A nanobody against a LacI family transcriptional regulator-like protein from Kuravirus

An aspartate set between two isoleucines marks the strand at the center of this binding site, with a short helix and further strands alongside. The target is a LacI family transcriptional regulator-like protein from Kuravirus, possibly a single domain of it, and the binder is a 121-residue nanobody. All structures and binding effects here are a model's predictions, plausible estimates rather than measurements.

Target: MLRKRLGEDNISMKYYLIEYKSRFWTDAYNVVASCKKEVVDGENPIEATQKLEQSCKDAGCSYELIDIKEVS

Starting nanobody: QVQLVESGGRLVQTGGSLRLSCAASGDTFSIRIMGWFRQAPGKEREFVAAITTRSGNTYYADSVAGRFTISRDNAKNTVALQMNSLKPEDTAIYYCAAISSSYDRGSYTYWGQGTQVTVSS

A model of the two together, with the target as the first chain:
Amino acid sequence: MLRKRLGEDNISMKYYLIEYKSRFWTDAYNVVASCKKEVVDGENPIEATQKLEQSCKDAGCSYELIDIKEVS
Amino acid sequence: QVQLVESGGRLVQTGGSLRLSCAASGDTFSIRIMGWFRQAPGKEREFVAAITTRSGNTYYADSVAGRFTISRDNAKNTVALQMNSLKPEDTAIYYCAAISSSYDRGSYTYWGQGTQVTVSS
């Protein structure tokens, strides 16, 4: 019987350094903009960038993906 | 808007080779990753390969590593998937995917309509 156990088996998680731009409005006239790099784990680069995007949304910041590199 | 059109899927024998192509059109300057997913009947869509548009880094699912090669055309709006040593388990609809990202709209994932690859034993 072949059934993979998600999260219990050897999941092929990798680590990605994501370069992105983020902006946050501090008031009606001002925005803080920065270029950032952050390490995020994921099964593939698309999952990793989606996880980072969700984290930015949760923090009230914009997210613009620039590039991604595997670092593990 | 980005439109993706896959081509190249067909029937091949086990051990054979096949090259898929995906052409992107529309608002392509914001595309940051292009790649391939596949879906076999009764299974979830799974990641196959990806390439980044800025640095050209490539990524592969473990199940295809060493057999498949993703590459990007110098024009930068077309990606190809060279598939070697094909197995019946590679039978699936292959979907091109692109992640666009921009300051104004955030990130979007675009999908092609798919191209069928069938590997006979």
């Amino acid at each position: 019987m072949l059934r993979k156990r998600l999260g219990e088996d050897n999941i092929s998680m990798k680590y990605y350094l994501i370069e992105y731009k983020s902006r946050f409005w501090t008031d009606a006239y001002n925005v803080v903009a920065s270029c950032k790099k952050e390490v995020v784990d994921g099964e593939n680069p698309i999952e990793a960038t989606q996880k980072l995007e969700q984290s930015c949304k949760d923090a009230g910041c914009s997210y613009e993906l620039i590039d991604i590199k595997e670092v593990s | 808007q980005v439109q993706l059109v896959e081509s190249g899927g067909r029937l091949v024998q086990t051990g054979g080779s096949l090259r898929l192509s995906c052409a992107a059109s529309g608002d392509t300057f914001s595309i940051r990753i292009m790649g391939w997913f596949r879906q076999a009947p009764g299974k979830e869509r799974e990641f196959v390969a990806a390439i980044t548009t800025r640095s050209g880094n490539t990524y592969y699912a473990d199940s295809v590593a060493g057999r498949f090669t993703i590459s990007r055309d110098n024009a930068k709006n077309t990606v190809a998937l060279q598939m070697n040593s094909l197995k019946p388990e590679d039978t699936a609809i292959y979907y091109c995917a692109a992640i666009s990202s921009s300051y104004d709209r955030g990130s979007y994932t675009y999908w092609g309509q798919g191209t069928q690859v069938t590997v006979s034993s």

Numbering is sequential along each chain, not by an antibody scheme, and all mutations are in the nanobody. Initially, CDR1 and CDR3 meet the target's Leu65, CDR2 follows the strand from Asp67 to Glu70, and framework Phe37 and Phe47 rest around the target's Pro45 and Ile46. Each variant is built on and compared with the current lead, at first the starting nanobody.

Owing to S102T, the complex is predicted neither to strengthen nor to weaken. This CDR3 position only grazes the target's Tyr63 and Glu64, so the added methyl has little to engage. The mutation is not kept.

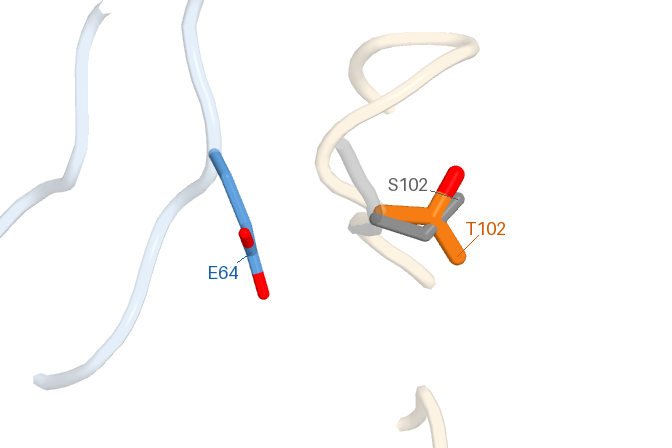
S102T near the target's Glu64, with the old side chain gray, the new one orange and target residues blue. In every panel, a dashed line is a polar contact in that particular model; the discussion ignores those that don't recur across predictions.

If R54N/Y103D is introduced, the predicted verdict is little change. In CDR2, Asn54 adds a hydrogen bond to the target's Ile66 backbone. In CDR3, Asp103 replaces packing on the target's Arg23 with a salt bridge and bonds to Glu64 through its backbone, but the nearby like charge of Glu64 may offset these gains. Neither mutation is kept.

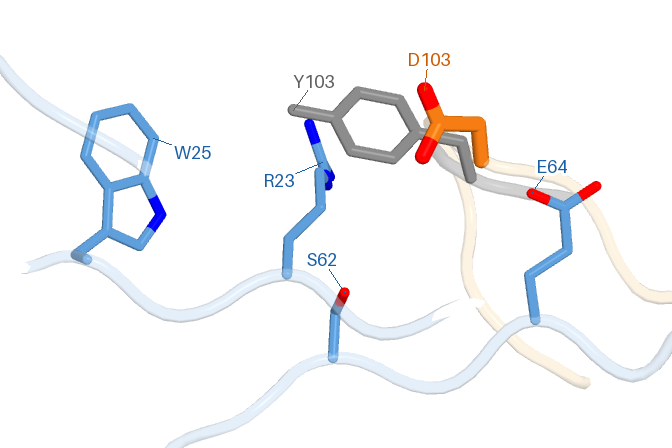
Y103D with the target's Arg23, Trp25, Ser62 and Glu64.

Predicted binding under R54N alone is preserved. Packing against the target's Asp67 gives way to the hydrogen bond with the Ile66 backbone, apparently an even exchange. The current lead stands.

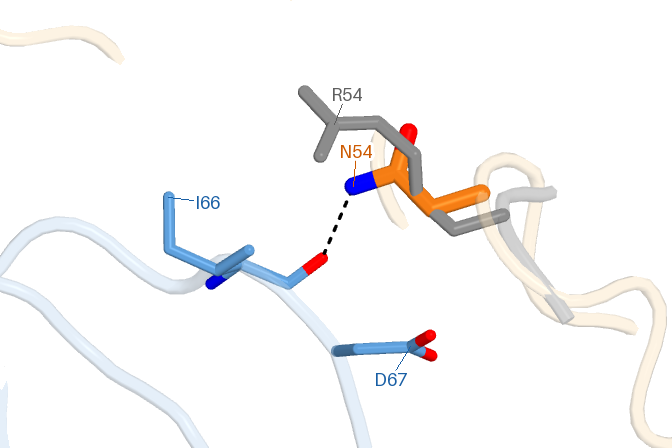
R54N beside the target's Ile66 and Asp67.

After S55Y, the predicted affinity is lower. Ser55 in CDR2 hydrogen-bonds to the target's Asp67 through both backbone and side chain, and a bulky ring probably cannot reproduce that close fit. The variant has no reliable modelled placement and is dropped.

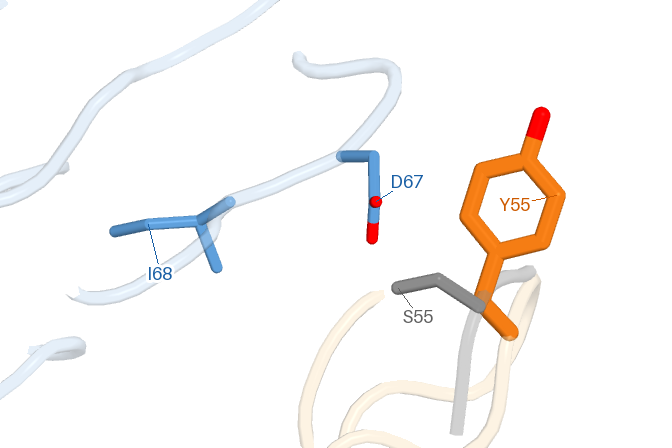
S55Y with the target's Asp67 and Ile68.

R54I makes predicted binding essentially no different. Isoleucine lies against the target's Asp67 as arginine did, suggesting that a positive charge is not required here. Arg54 stays.

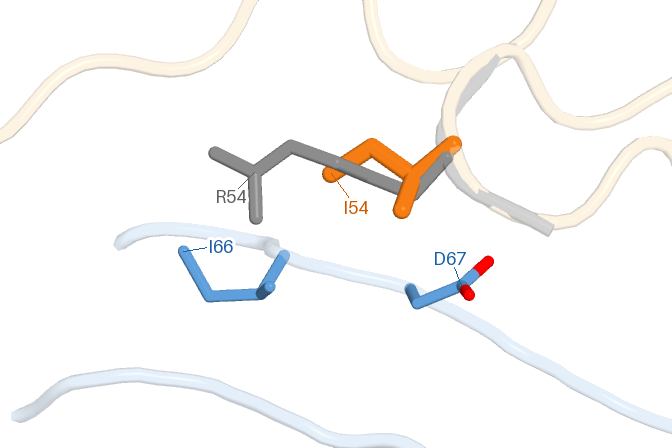
R54I next to the target's Ile66 and Asp67.

Should S55A be made, recognition of the target is expected to deteriorate. Alanine is small but lacks the hydroxyl that bonds to the target's Asp67, so size alone seems insufficient. The model finds no dependable arrangement, and Ser55 remains.

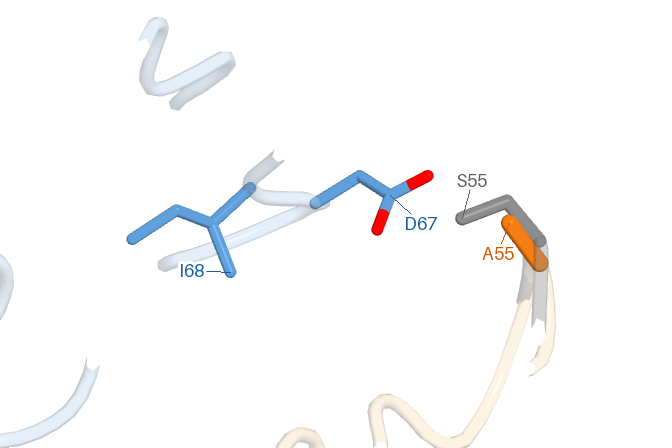
S55A facing the target's Asp67 and Ile68.

Owing to I33Q/Y59R, the modelled complex weakens greatly. Ile33 in CDR1 had packed against the target's Leu65 and Ile68, while Tyr59 in CDR2 covered Tyr16 and Pro45 and bonded to the Ile68 and Glu70 backbone. Both mutations bring polar groups to largely nonpolar surfaces, but with no trustworthy structure their effects cannot be separated. Both are discarded.

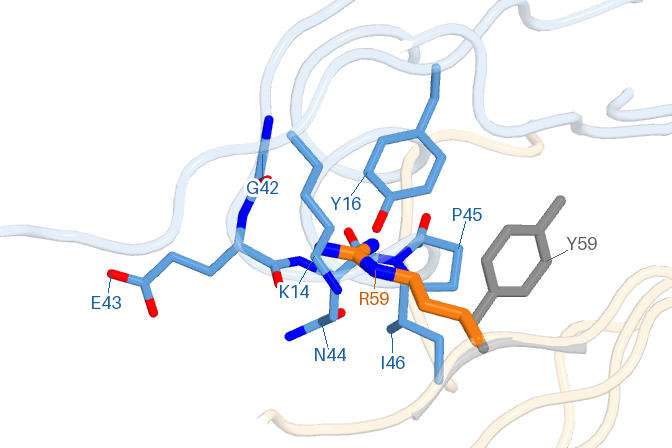
Y59R laid onto the earlier design's pose, near the target's Lys14, Tyr16, Pro45 and Ile46.

If N57Y is introduced, binding is expected to stay about level. This CDR2 position gives up a hydrogen bond to the target's Ile68 backbone and packs against Lys69 instead, which seems to compensate. The current lead is unchanged.

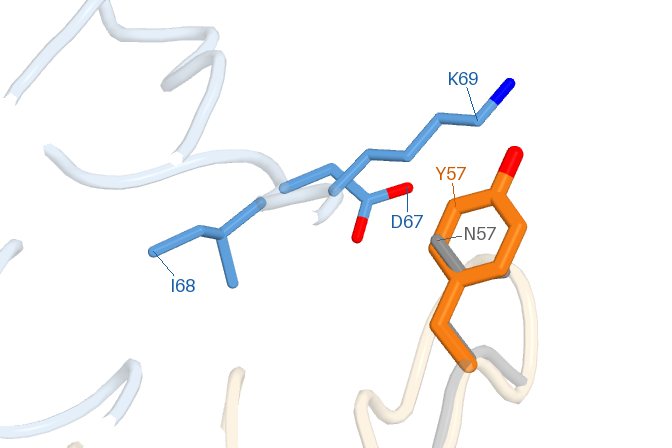
N57Y along the target's Asp67, Ile68 and Lys69.

Binding under T52Y/S101K is predicted to be severely impaired. Thr52 in CDR2 had lightly touched the target's Asp67 and Ile68, and Ser101 in CDR3 had packed on Leu65 and bonded to its backbone. Either larger side chain could crowd the strand, though the complex is too uncertain to tell. Neither is retained.

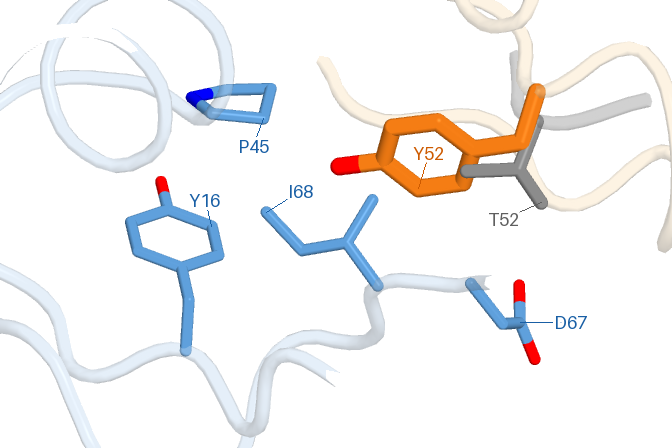
T52Y with the target's Tyr16, Pro45, Asp67 and Ile68.

After N57R, the predicted affinity is higher. Arginine loses the bond to the target's Ile68 backbone but forms a salt bridge with Asp67 and packs along Lys69, apparently outweighing repulsion from that lysine. Ser107 in CDR3 also comes to rest on the target's Glu53. This variant becomes the current lead.

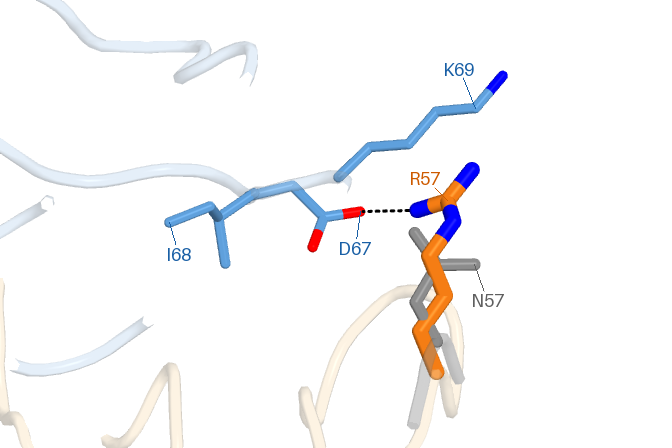
N57R with the target's Asp67, Ile68 and Lys69.

S55T makes predicted binding weaker. Threonine keeps the hydrogen bond to the target's Asp67, and the nanobody's Tyr103 gains one to Arg23, so the contacts do not explain the loss. Together with the tyrosine and alanine results, it suggests a need for a hydroxyl with minimal bulk. Serine stays.

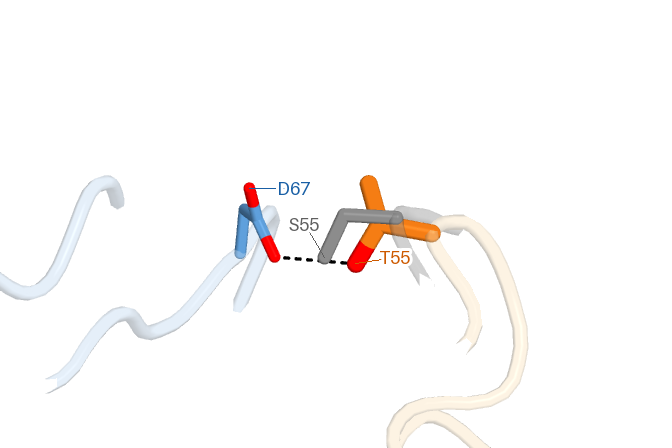
S55T beside the target's Asp67.

Should Y59E be made, recognition is expected to deteriorate sharply, with no credible placement of the nanobody. The ring that covered the target's Tyr16 and Pro45 and the hydroxyl that bonded to the Ile68 and Glu70 backbone are gone. A carboxylate probably suits neither that nonpolar patch nor nearby Glu70, and it is rejected.

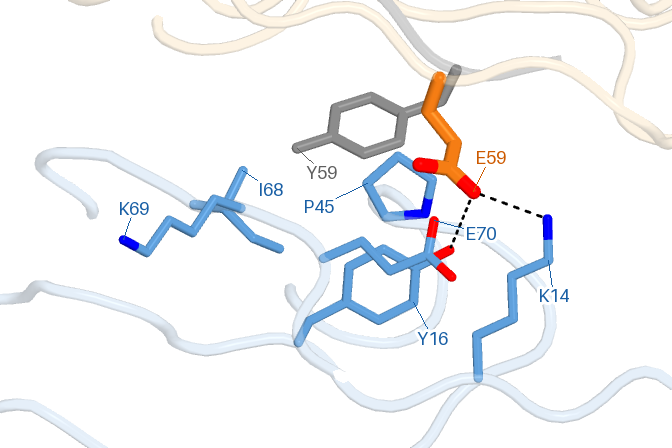
Y59E among the target's Lys14, Tyr16, Pro45, Ile68, Lys69 and Glu70.

Owing to Y103L, the modelled complex strengthens. Tyrosine packed only on the target's Arg23, whereas leucine settles across two strands, from Lys21 to Arg23 and from Ser62 to Glu64, with backbone hydrogen bonds to Arg23 and Glu64. The neighboring Asp104 of the nanobody gains a salt bridge to Arg23. The compact side chain probably lets CDR3 sit closer, and Leu103 joins Arg57 in the current lead.

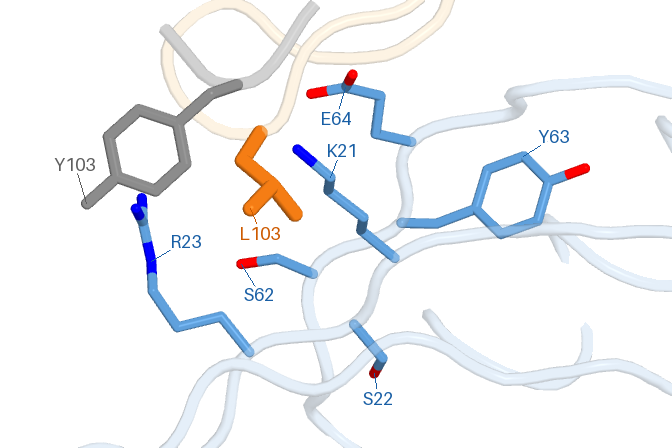
Y103L amid the target's Lys21, Ser22, Arg23, Ser62, Tyr63 and Glu64.

If I33Q/S102T is introduced, the predicted verdict is severe impairment. Ile33 had packed on the target's Ile46 and Leu65. Glutamine keeps that contact and adds hydrogen bonds to Thr49 and the Pro45 backbone, but the nanobody's Tyr59 loses its bond to Ile68. Thr102 remains peripheral and was neutral earlier, so burying a polar amide at position 33 is the likelier cause. The pair is dropped.

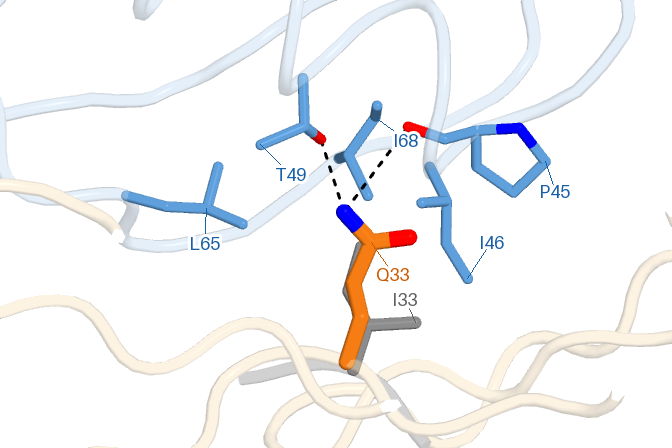
I33Q among the target's Pro45, Ile46, Thr49, Leu65 and Ile68.

Predicted binding under S107A is preserved. Ser107 merely rests against the target's Glu53 and Tyr63 in the current lead, and alanine can do the same. The mutation is not carried forward.

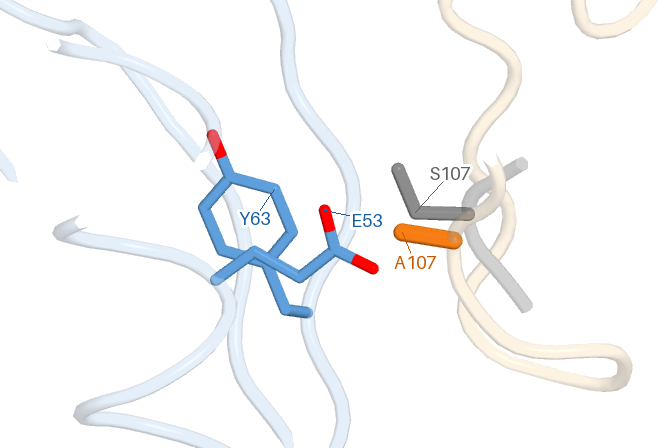
S107A against the target's Glu53 and Tyr63.

After R57N/Y59V, the predicted affinity is higher. The restored Asn57 trades the salt bridge with the target's Asp67 for the bond to the Ile68 backbone. Val59 loses tyrosine's backbone hydrogen bonds but still packs on the target's Tyr16 and Pro45. The nanobody's Thr52 now bonds to Asp67 and packs on Ile68, and its Phe47 reaches Ile46, although Leu103 loses its bond to Arg23. CDR2 may be seating more closely, but neither mutation can be credited alone. Both enter the current lead.

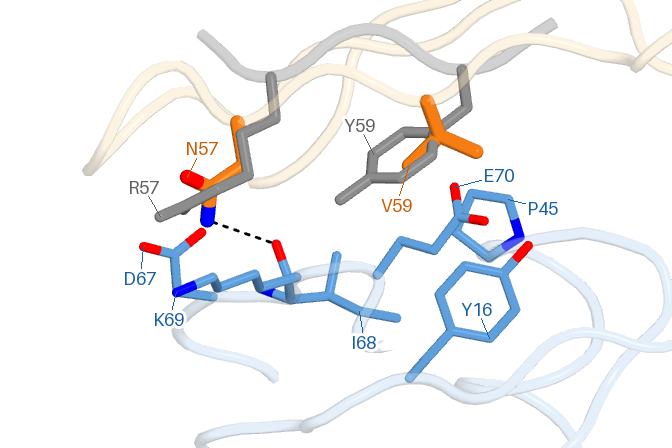
Y59V and R57N with the target's Tyr16, Pro45 and Asp67 through Glu70.

S107A, made on this new background, makes predicted binding weaker. Ser107 now hydrogen-bonds to the target's Glu53 through side chain and backbone, and alanine retains only the backbone bond. The nanobody's Leu103 also loses its bond to the target's Glu64. The hydroxyl evidently matters once it has a partner, and serine stays.

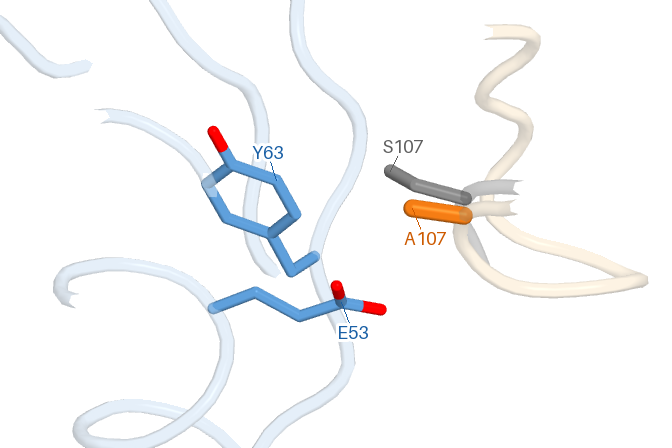
S107A near the target's Glu53 and Tyr63.

Should T52N/V59Y be made, recognition is expected to deteriorate greatly. Asn52 still bonds to the target's Asp67 but no longer packs on Ile68. Tyr59 regains a bond to the Ile68 backbone while losing Tyr16. The nanobody's Ile33 and Phe47 lose contact with Ile68 and Ile46, respectively, and new CDR3 contacts with the helix apparently fail to compensate. The individual effects are unresolved, and neither mutation is kept.

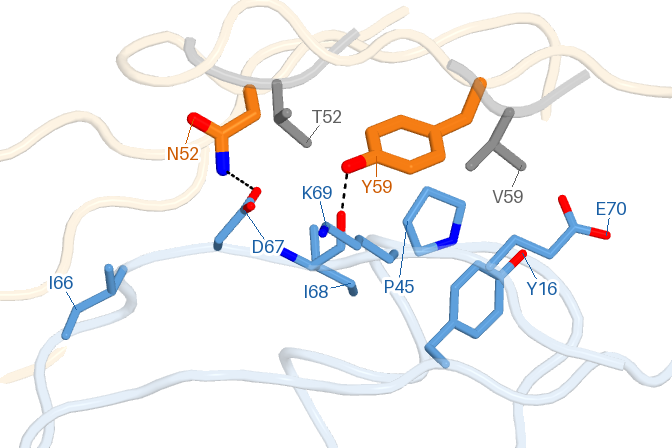
V59Y and T52N with the target's Tyr16, Pro45 and Ile66 through Glu70.

Owing to D104E, the complex is predicted to hold much as before. Either acidic side chain in this CDR3 position forms the salt bridge with the target's Arg23, so the extra length appears immaterial. Asp104 stays.

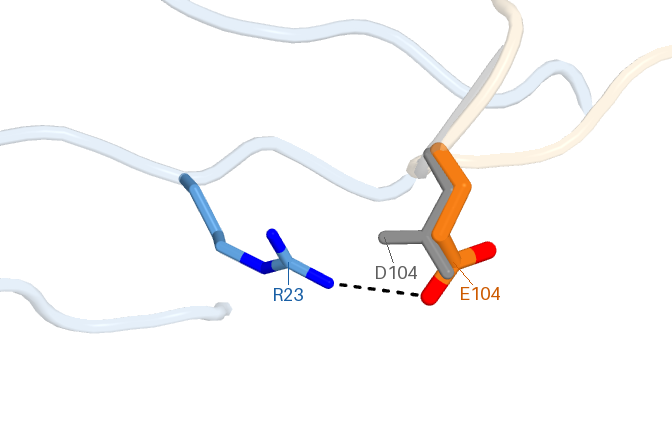
D104E with the target's Arg23.

The best design overall carries Y59V/Y103L, with position 57 back to asparagine. It is predicted to bind far better than the starting nanobody, and its interface is modelled with confidence.

Final nanobody: QVQLVESGGRLVQTGGSLRLSCAASGDTFSIRIMGWFRQAPGKEREFVAAITTRSGNTVYADSVAGRFTISRDNAKNTVALQMNSLKPEDTAIYYCAAISSSLDRGSYTYWGQGTQVTVSS

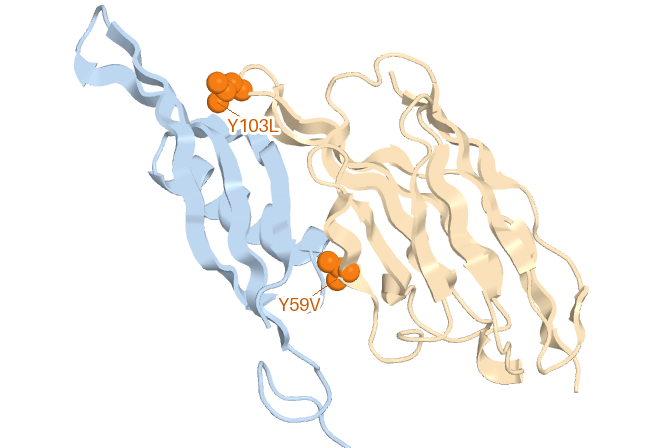
The final complex, with the target pale blue, the nanobody pale orange and side chains that differ from the start as orange spheres.

The predictions favor nonpolar cover for the target's Tyr16, Pro45, Ile46, Leu65 and Ile68, supplied by the nanobody's Ile33, Phe37, Phe47 and Val59, the last alongside Asn57. The target's Asp67 is best served by small hydroxyl-bearing residues, Ser55 and Thr52. In CDR3, the model favors leucine at 103 across the two strands, an acid at 104 for the target's Arg23, and serine at 107 where it can bond to Glu53. The nanobody's Arg32 and Asp62 pair with the target's Glu64 and Lys14, though neither was varied. Positions 54 and 102 appear tolerant. The predictions disfavor replacing Ser55 or placing an acid at 59 and, on evidence from paired mutations only, a polar residue at 33, arginine at 59 or added bulk at 52 and 101.